Biochemist: The target is an antibiotic biosynthesis monooxygenase from Pseudomonas gingeri, or possibly one domain of it: MFVTAISVVEVLTLPGHSEEVASNLSRLAHHSRTISGCLDAAVICSFANPLLWILSIFWECETAMQSYFLSAPEEPIADLLTKRLIKSITFKSFIDSLNRPSFCRHSMSAIG

The starting design is this 65-residue minibinder: MSKEEKEAAISRLLEELPRLLKEAEENNEDEGKYSEAFVKVAIALIKLIPSDGRDFTIDLDKFLN

Structure prediction before any mutation:
Amino acid sequence: MFVTAISVVEVLTLPGHSEEVASNLSRLAHHSRTISGCLDAAVICSFANPLLWILSIFWECETAMQSYFLSAPEEPIADLLTKRLIKSITFKSFIDSLNRPSFCRHSMSAIG
Amino acid sequence: MSKEEKEAAISRLLEELPRLLKEAEENNEDEGKYSEAFVKVAIALIKLIPSDGRDFTIDLDKFLN
């Protein structure tokens, strides 16, 4: 098992709506777990900001991540947007594009 | 869809989003909902932008003024 890509969905929640936001993010997490190549998904709340909710999705390959967004489950996203539950929603993606740890640059220096 | 066609679509959708949000607010004063058009444009952007690994934010407070 190897994590190649991580999708992060950050939601700033309007006061009083955290439970419903967390529920919608859990629906997104559940959907992501049905996608071939999804290793896991987690819905968590920031310690520093109780209105900030994070969905993290861990992908085995970047093509699985890309396929997920292109076929995105619309209903939970539509619910987040239409019900005035959130101040903002942010999508971030992280890819192990080099498949090298940062010390690879030290190793390249030692080699050459 | 070509890379150029994708970028053109993204640019058009990004230009439309604030206008649709503002119109939705004006037309939904009693229901507290955003318009179907706004939601469709937002979902289209969510499909197109993150799929390339790019960051994307919809800031509803900024568009509600």

Where do they meet?

Structural biologist: Binder residues 56 to 60 run alongside the target's strand from Lys87 to Phe91, joined by backbone hydrogen bonds. The binder's second helix lays Val39, Ile43, Ile46 and Pro50 against a largely nonpolar surface that includes target Phe69, Ile77, Ala78 and Phe91, while its Lys47 forms a salt bridge with target Glu74. Every structure here, and every gain, loss or neutral effect, is a computational estimate rather than a measurement.

Biochemist: Each variant builds on the incumbent, the best design so far. What does Pro50Gln/Asp59Asn/Phe63Leu do?

Structural biologist: The modelled interface holds about level, so the starting design stays. Gln50 covers target Phe69 and Phe91 as proline does, Asn59 settles against target Ser88, and position 63 has no steady contact either way. Binder Ile46 loses target Ile77.

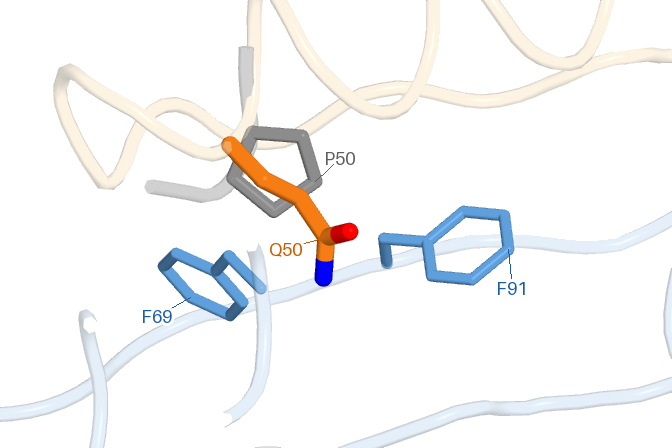
Pro50Gln beside target Phe69 and Phe91, with the old side chain gray, the new one orange and target residues blue. Dashes in these pictures mark polar contacts in a single prediction; the description keeps to bonds found in a majority of the models.

Biochemist: And Ile43Gln/Arg54Met/Phe56Val?

Structural biologist: That is expected to be a much weaker binder. Gln43 hydrogen-bonds to target Glu74, position 54 remains peripheral, and Val56 keeps the backbone bond to target Phe91. Binder Ile49 replaces Pro50 against that ring. Losing nonpolar bulk at 43 and 56 may be the cost.

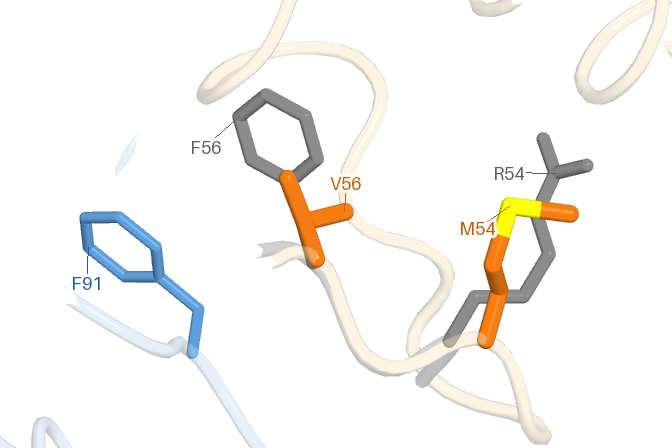
Phe56Val and Arg54Met near target Phe91.

Biochemist: What about Lys33Tyr/Asp59Asn?

Structural biologist: The prediction is essentially unchanged, and neither is kept. Tyr33, like lysine, only grazes target Thr82, and Asn59 skims target Lys87 and Ser88 as aspartate does. Such light contacts probably leave little to gain or lose.

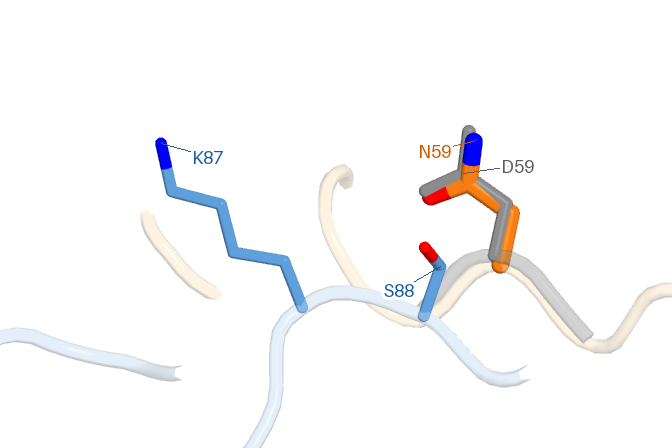
Asp59Asn beside target Lys87 and Ser88.

Biochemist: How does Glu25Pro/Pro50Met/Ile58Phe fare?

Structural biologist: The modelled interface deteriorates. Met50 still meets target Phe69 and Phe91, and Phe58 still meets target Leu81 and Ile89. Binder Ile43 gains target Ala78 while Ile46 loses target Ile77, which explains little. Pro25 is off the interface but could disturb the first helix, since proline has no backbone NH to donate.

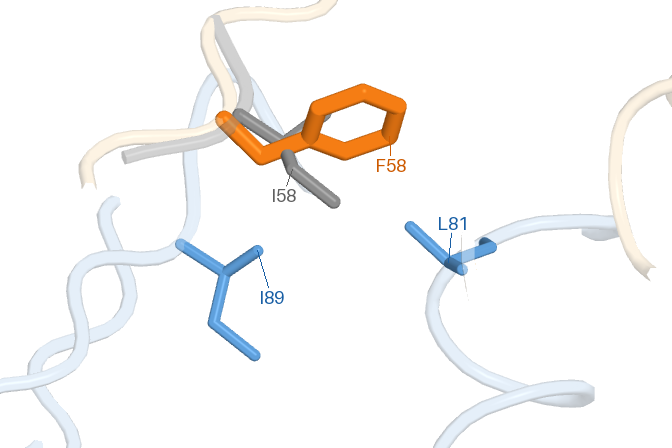
Ile58Phe with target Leu81 and Ile89.

Biochemist: What happens with Tyr34His/Lys47His/Gly53Leu?

Structural biologist: A weaker binder is expected. His34 gives up tyrosine's packing on target Leu81, and His47 loses the salt bridge to target Glu74. Leu53 reaches target Glu62 and Ile95, apparently without making up the difference.

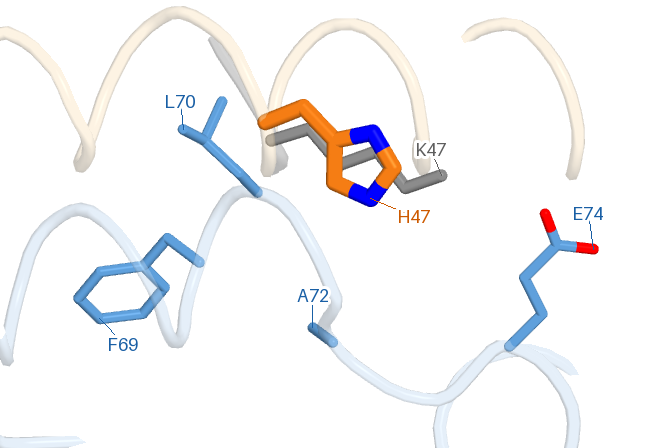
Lys47His among target Phe69, Leu70, Ala72 and Glu74.

Biochemist: And Ile46Gly/Phe56Asn?

Structural biologist: The modelled interface deteriorates sharply, and the binder cannot be placed reliably. Glycine removes the side chain that covers target Ile77 and Phe91 and tends to loosen helices. Asparagine puts a polar group where the binder's strand pairs with target Phe91. Either could be responsible.

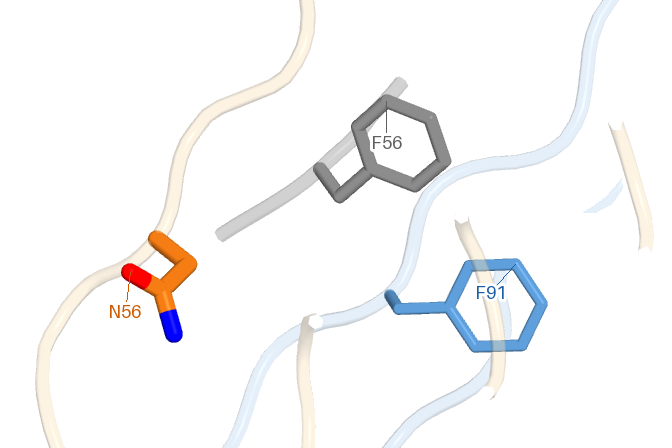
Phe56Asn near target Phe91, with the variant laid onto the earlier design's pose.

Biochemist: What about Ile58Leu/Phe63Leu?

Structural biologist: The modelled interface improves, making this the incumbent. Leu58 keeps its backbone bond and packing with target Ile89 but leaves target Leu81, which binder Val39 picks up. Binder Ile43 gains target Ala78, though Ile46 loses target Ile77. Leu63 has no steady target contact. Leucine's different branching at 58 may let the helix settle better, but the substitutions are not separated.

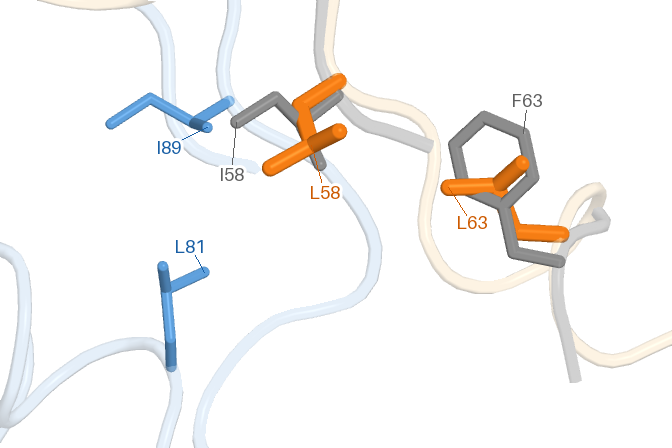
Ile58Leu and Phe63Leu, with target Leu81 and Ile89.

Biochemist: On that background, Pro50Gln/Ser51Gln/Asp55Pro?

Structural biologist: It is expected to be a weaker binder. Gln50 retains proline's contacts, but Gln51 and Pro55 only brush target Leu70 and Lys92, against which the old residues pack. Binder Ile43 also loses target Ile77, and Phe56 its packing on target Phe91. A new backbone bond from binder Tyr34 to target Thr82 seems too little compensation.

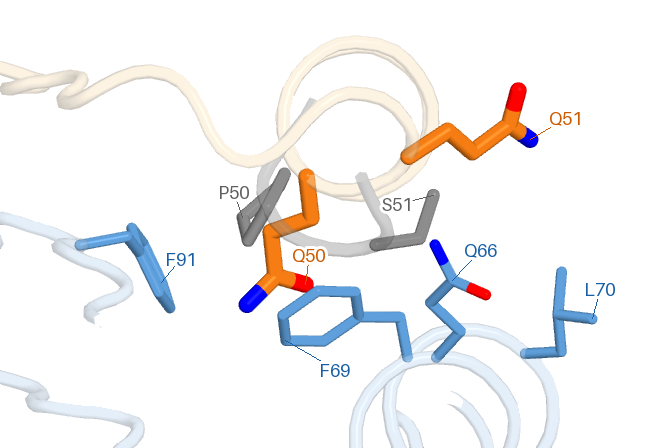
Pro50Gln and Ser51Gln near target Gln66, Phe69, Leu70 and Phe91.

Biochemist: How about Phe56Ser/Leu60Glu?

Structural biologist: A far weaker binder is expected, with no dependable docking. In the incumbent, Phe56 and Leu60 rest on target Phe91 and Ile86 at opposite ends of the paired strand. A small polar group and a charge are probably poor partners for those nonpolar side chains.

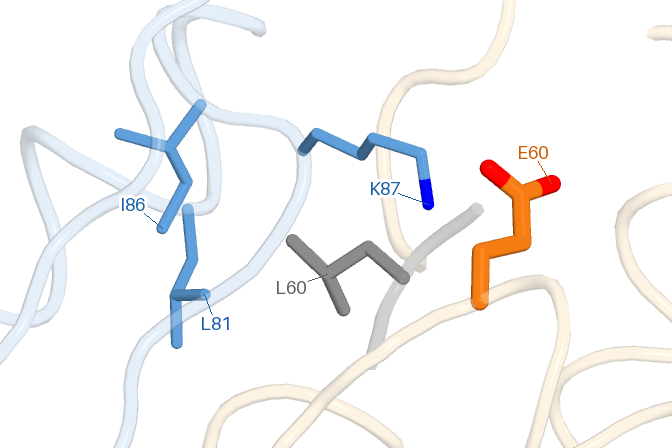
Leu60Glu near target Leu81, Ile86 and Lys87.

Biochemist: And Pro50Leu/Asp55Val/Phe56Trp?

Structural biologist: The modelled interface deteriorates badly, although all three positions keep their target partners. Elsewhere, binder Ile43 loses target Ile77 and Ser51 loses target Leu70, while Tyr34 gains packing on target Thr82. The larger residues may crowd target Phe91, but the contacts hardly account for so large a drop.

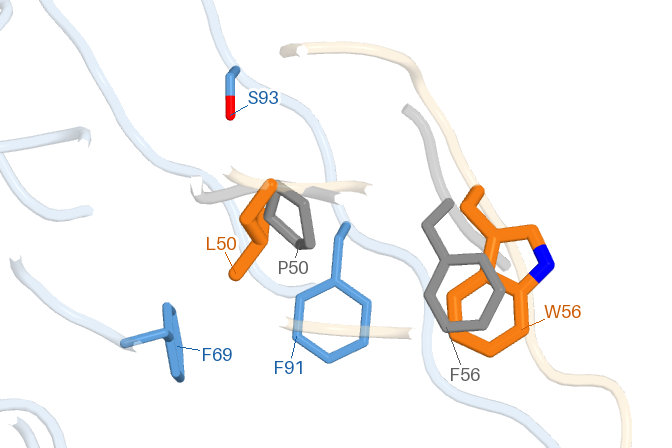
Pro50Leu and Phe56Trp around target Phe69, Phe91 and Ser93.

Biochemist: What does Lys47Glu/Pro50Val/Leu58Ala do?

Structural biologist: It is expected to bind far more weakly, and no convincing complex emerges. Glu47 would replace attraction to target Glu74 with repulsion, and Ala58 would withdraw most of the side chain lying on target Ile89. Valine's effect beside target Phe69 and Phe91 cannot be disentangled.

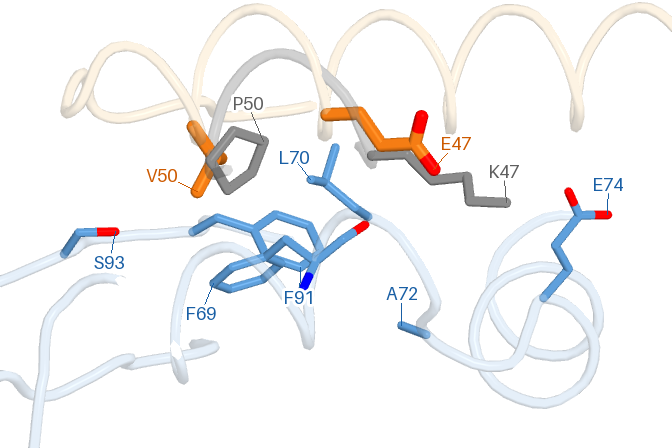
Pro50Val and Lys47Glu with target Phe69, Leu70, Ala72, Glu74, Phe91 and Ser93.

Biochemist: And Phe56Val/Leu58Ala?

Structural biologist: Here the modelled interface deteriorates severely, leaving the binding arrangement uncertain. Both smaller residues can still form backbone hydrogen bonds, so the pairing probably also needs side-chain bulk, whether against target Phe91 and Ile89 or within the binder.

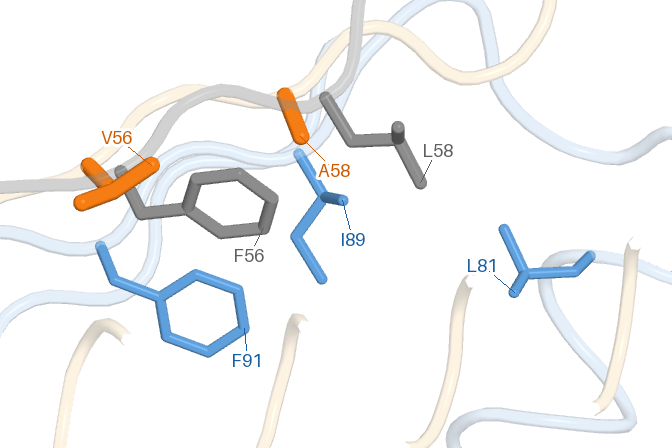
Leu58Ala and Phe56Val near target Leu81, Ile89 and Phe91, with the variant laid onto the earlier design's pose.

Biochemist: What about Ala44Gln/Pro50Gln/Leu60Ile?

Structural biologist: There is no appreciable change in the modelled interface, so the incumbent stands. Gln44 has no steady contact, and Gln50 keeps both target rings. Ile60 holds the backbone bond to target Lys87 and packs there instead of on target Ile86. Binder Tyr34 gains a backbone bond to target Thr82, perhaps offsetting packing lost at binder positions 43, 51 and 56.

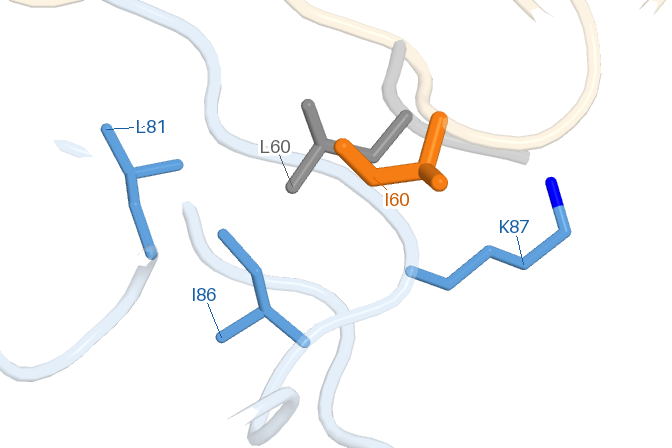
Leu60Ile beside target Leu81, Ile86 and Lys87.

Biochemist: How does Tyr34Leu/Ile43Asp/Phe56Leu come out?

Structural biologist: As a much weaker binder, by prediction. Ile43 spans target Glu74, Ile77 and Ala78, whereas Asp43 sets a negative charge beside that glutamate, and binder Lys47 loses its salt bridge. Leu34 drops an already faint contact, and Leu56 keeps phenylalanine's contacts with target Phe91. Charge repulsion is a likely contributor.

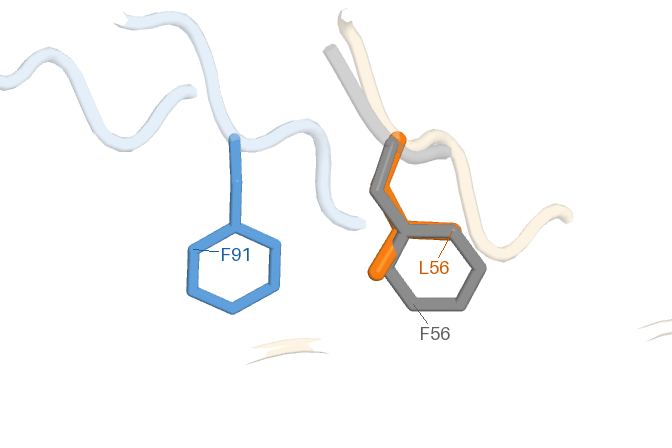
Phe56Leu next to target Phe91.

Biochemist: And Gly32Asp/Lys47Leu/Ser51Gln?

Structural biologist: This is expected to be a stronger binder and becomes the incumbent. Gly32 only grazes target Arg84, but Asp32 forms a backbone bond with it. Binder Glu31 and Tyr34 also hydrogen-bond to that arginine, and Tyr34 to the backbone of target Thr82. Leu47 surrenders the salt bridge, Gln51 sits only lightly on target Leu70, and Phe56 loses its packing on target Phe91. The better-anchored loop plausibly outweighs those losses.

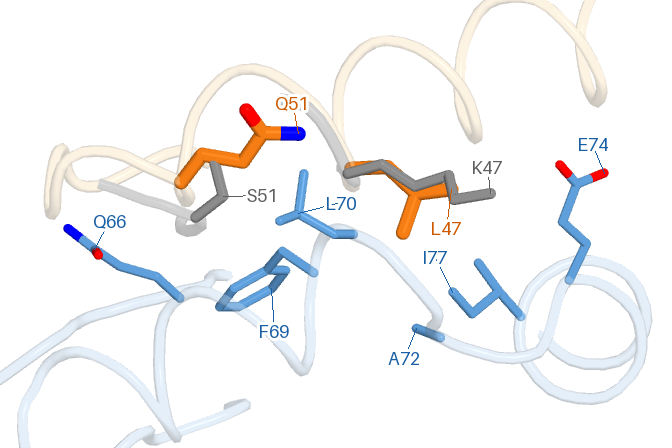
Lys47Leu and Ser51Gln with target Gln66, Phe69, Leu70, Ala72, Glu74 and Ile77.

Biochemist: What happens with Ile43Leu/Ile46Val/Leu58Glu?

Structural biologist: The modelled interface deteriorates drastically, with no trustworthy placement. The first two conservatively reshape the helix face over target Ile77, Ala78 and Phe91. Glu58 is the likelier cause, since a carboxylate against target Ile89 would be costly to strip of water.

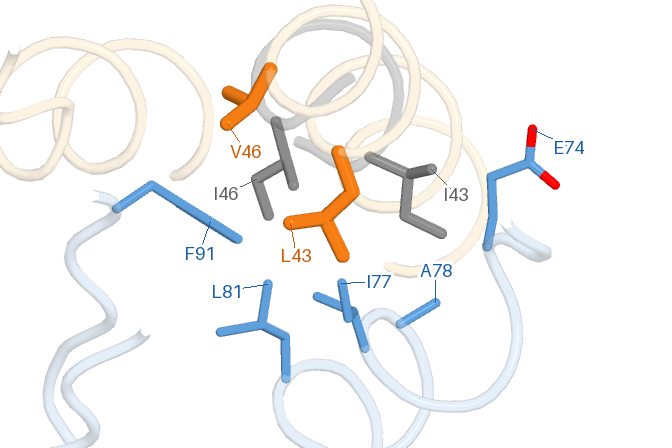
Ile43Leu and Ile46Val facing target Glu74, Ile77, Ala78, Leu81 and Phe91.

Biochemist: How about Ala24Gly/Asp55Pro/Leu60Ile?

Structural biologist: The modelled interface improves, and all three are carried forward. The reason looks indirect: Gly24 has no steady target contact, Pro55 leaves target Lys92, and Ile60 leaves target Ile86 while keeping its backbone bond to target Lys87. Binder Glu25 gains a salt bridge to target Arg84, and Tyr34 and Leu47 pack on target Lys83 and Glu74. Tyr34 loses its hydrogen bond to that arginine, and Ile43 and Leu58 shed some packing. Glycine may help its neighbour Glu25 reach, though that is not isolated.

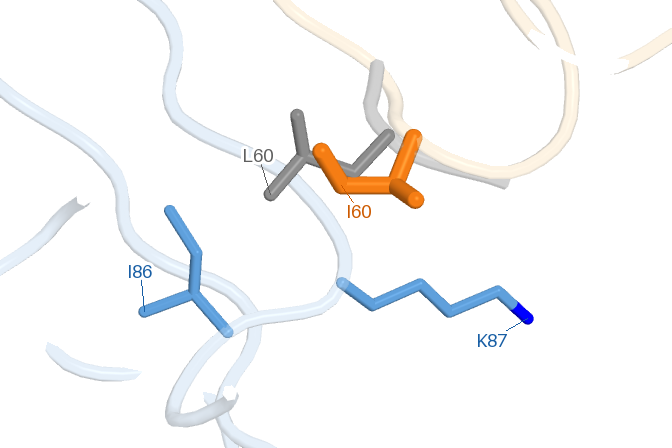
Leu60Ile beside target Ile86 and Lys87.

Biochemist: And Ala44Gln/Pro50Gln/Leu64Pro?

Structural biologist: A far weaker binder is expected. Positions 44 and 64 have no steady target contact and Gln50 keeps proline's partners, yet binder Glu25 loses its salt bridge to target Arg84. Both glutamines appear in an earlier neutral variant, so suspicion falls on Pro64 disrupting the binder's terminal helix.

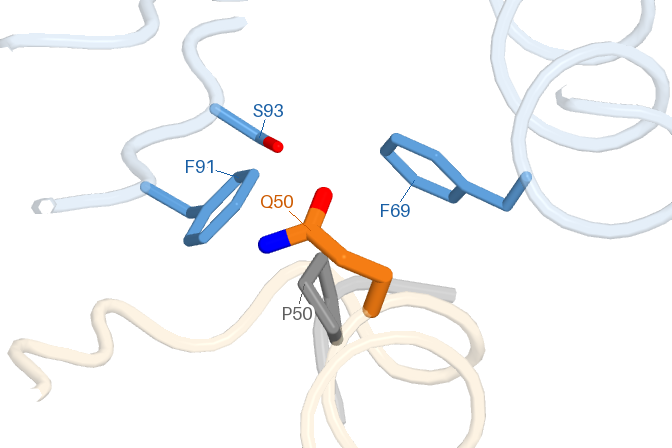
Pro50Gln with target Phe69, Phe91 and Ser93.

Biochemist: Which design comes out best overall?

Structural biologist: The one carrying Ala24Gly/Gly32Asp/Lys47Leu/Ser51Gln/Asp55Pro/Ile58Leu/Leu60Ile/Phe63Leu. Its interface is confidently modelled, and it is expected to be a far stronger binder than the starting design.

Its sequence is: MSKEEKEAAISRLLEELPRLLKEGEENNEDEDKYSEAFVKVAIALILLIPQDGRPFTLDIDKLLN

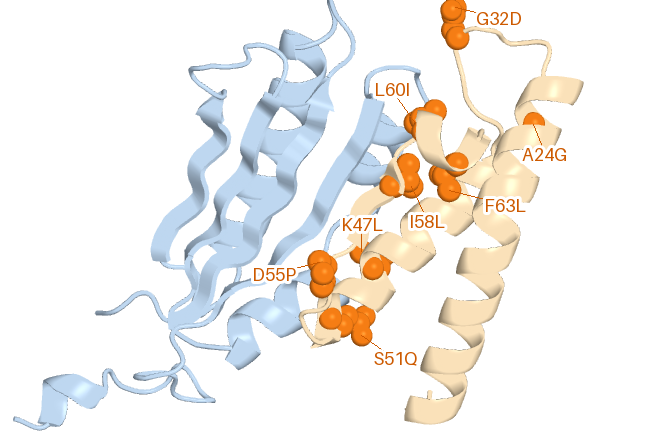
The whole final complex, with the target pale blue, the binder pale orange and side chains that differ from the start as orange spheres.

Biochemist: So what does this target want from a binder?

Structural biologist: The predictions favor three features. One is backbone pairing with target Lys87, Ile89 and Phe91, supported by leucine or isoleucine at binder positions 58 and 60 and phenylalanine at 56. Every variant replacing Phe56 fares much worse, though always alongside other substitutions.

Another is a nonpolar helix face, with binder Val39, Ile43, Ile46 and Pro50 covering target Phe69, Ile77, Ala78, Leu81 and Phe91. Position 50 can accommodate glutamine, and leucine can serve at 47 without a salt bridge.

The third is a polar grip around target Thr82 and Arg84, through hydrogen bonds from the binder's loop at 31 to 34 and a salt bridge from its Glu25.

The predictions argue against acidic residues at binder positions 43 and 47 near target Glu74, small or polar residues at 46, 56 and 58, and a charge at 60. They also discourage new prolines in the binder's helices, even away from the interface.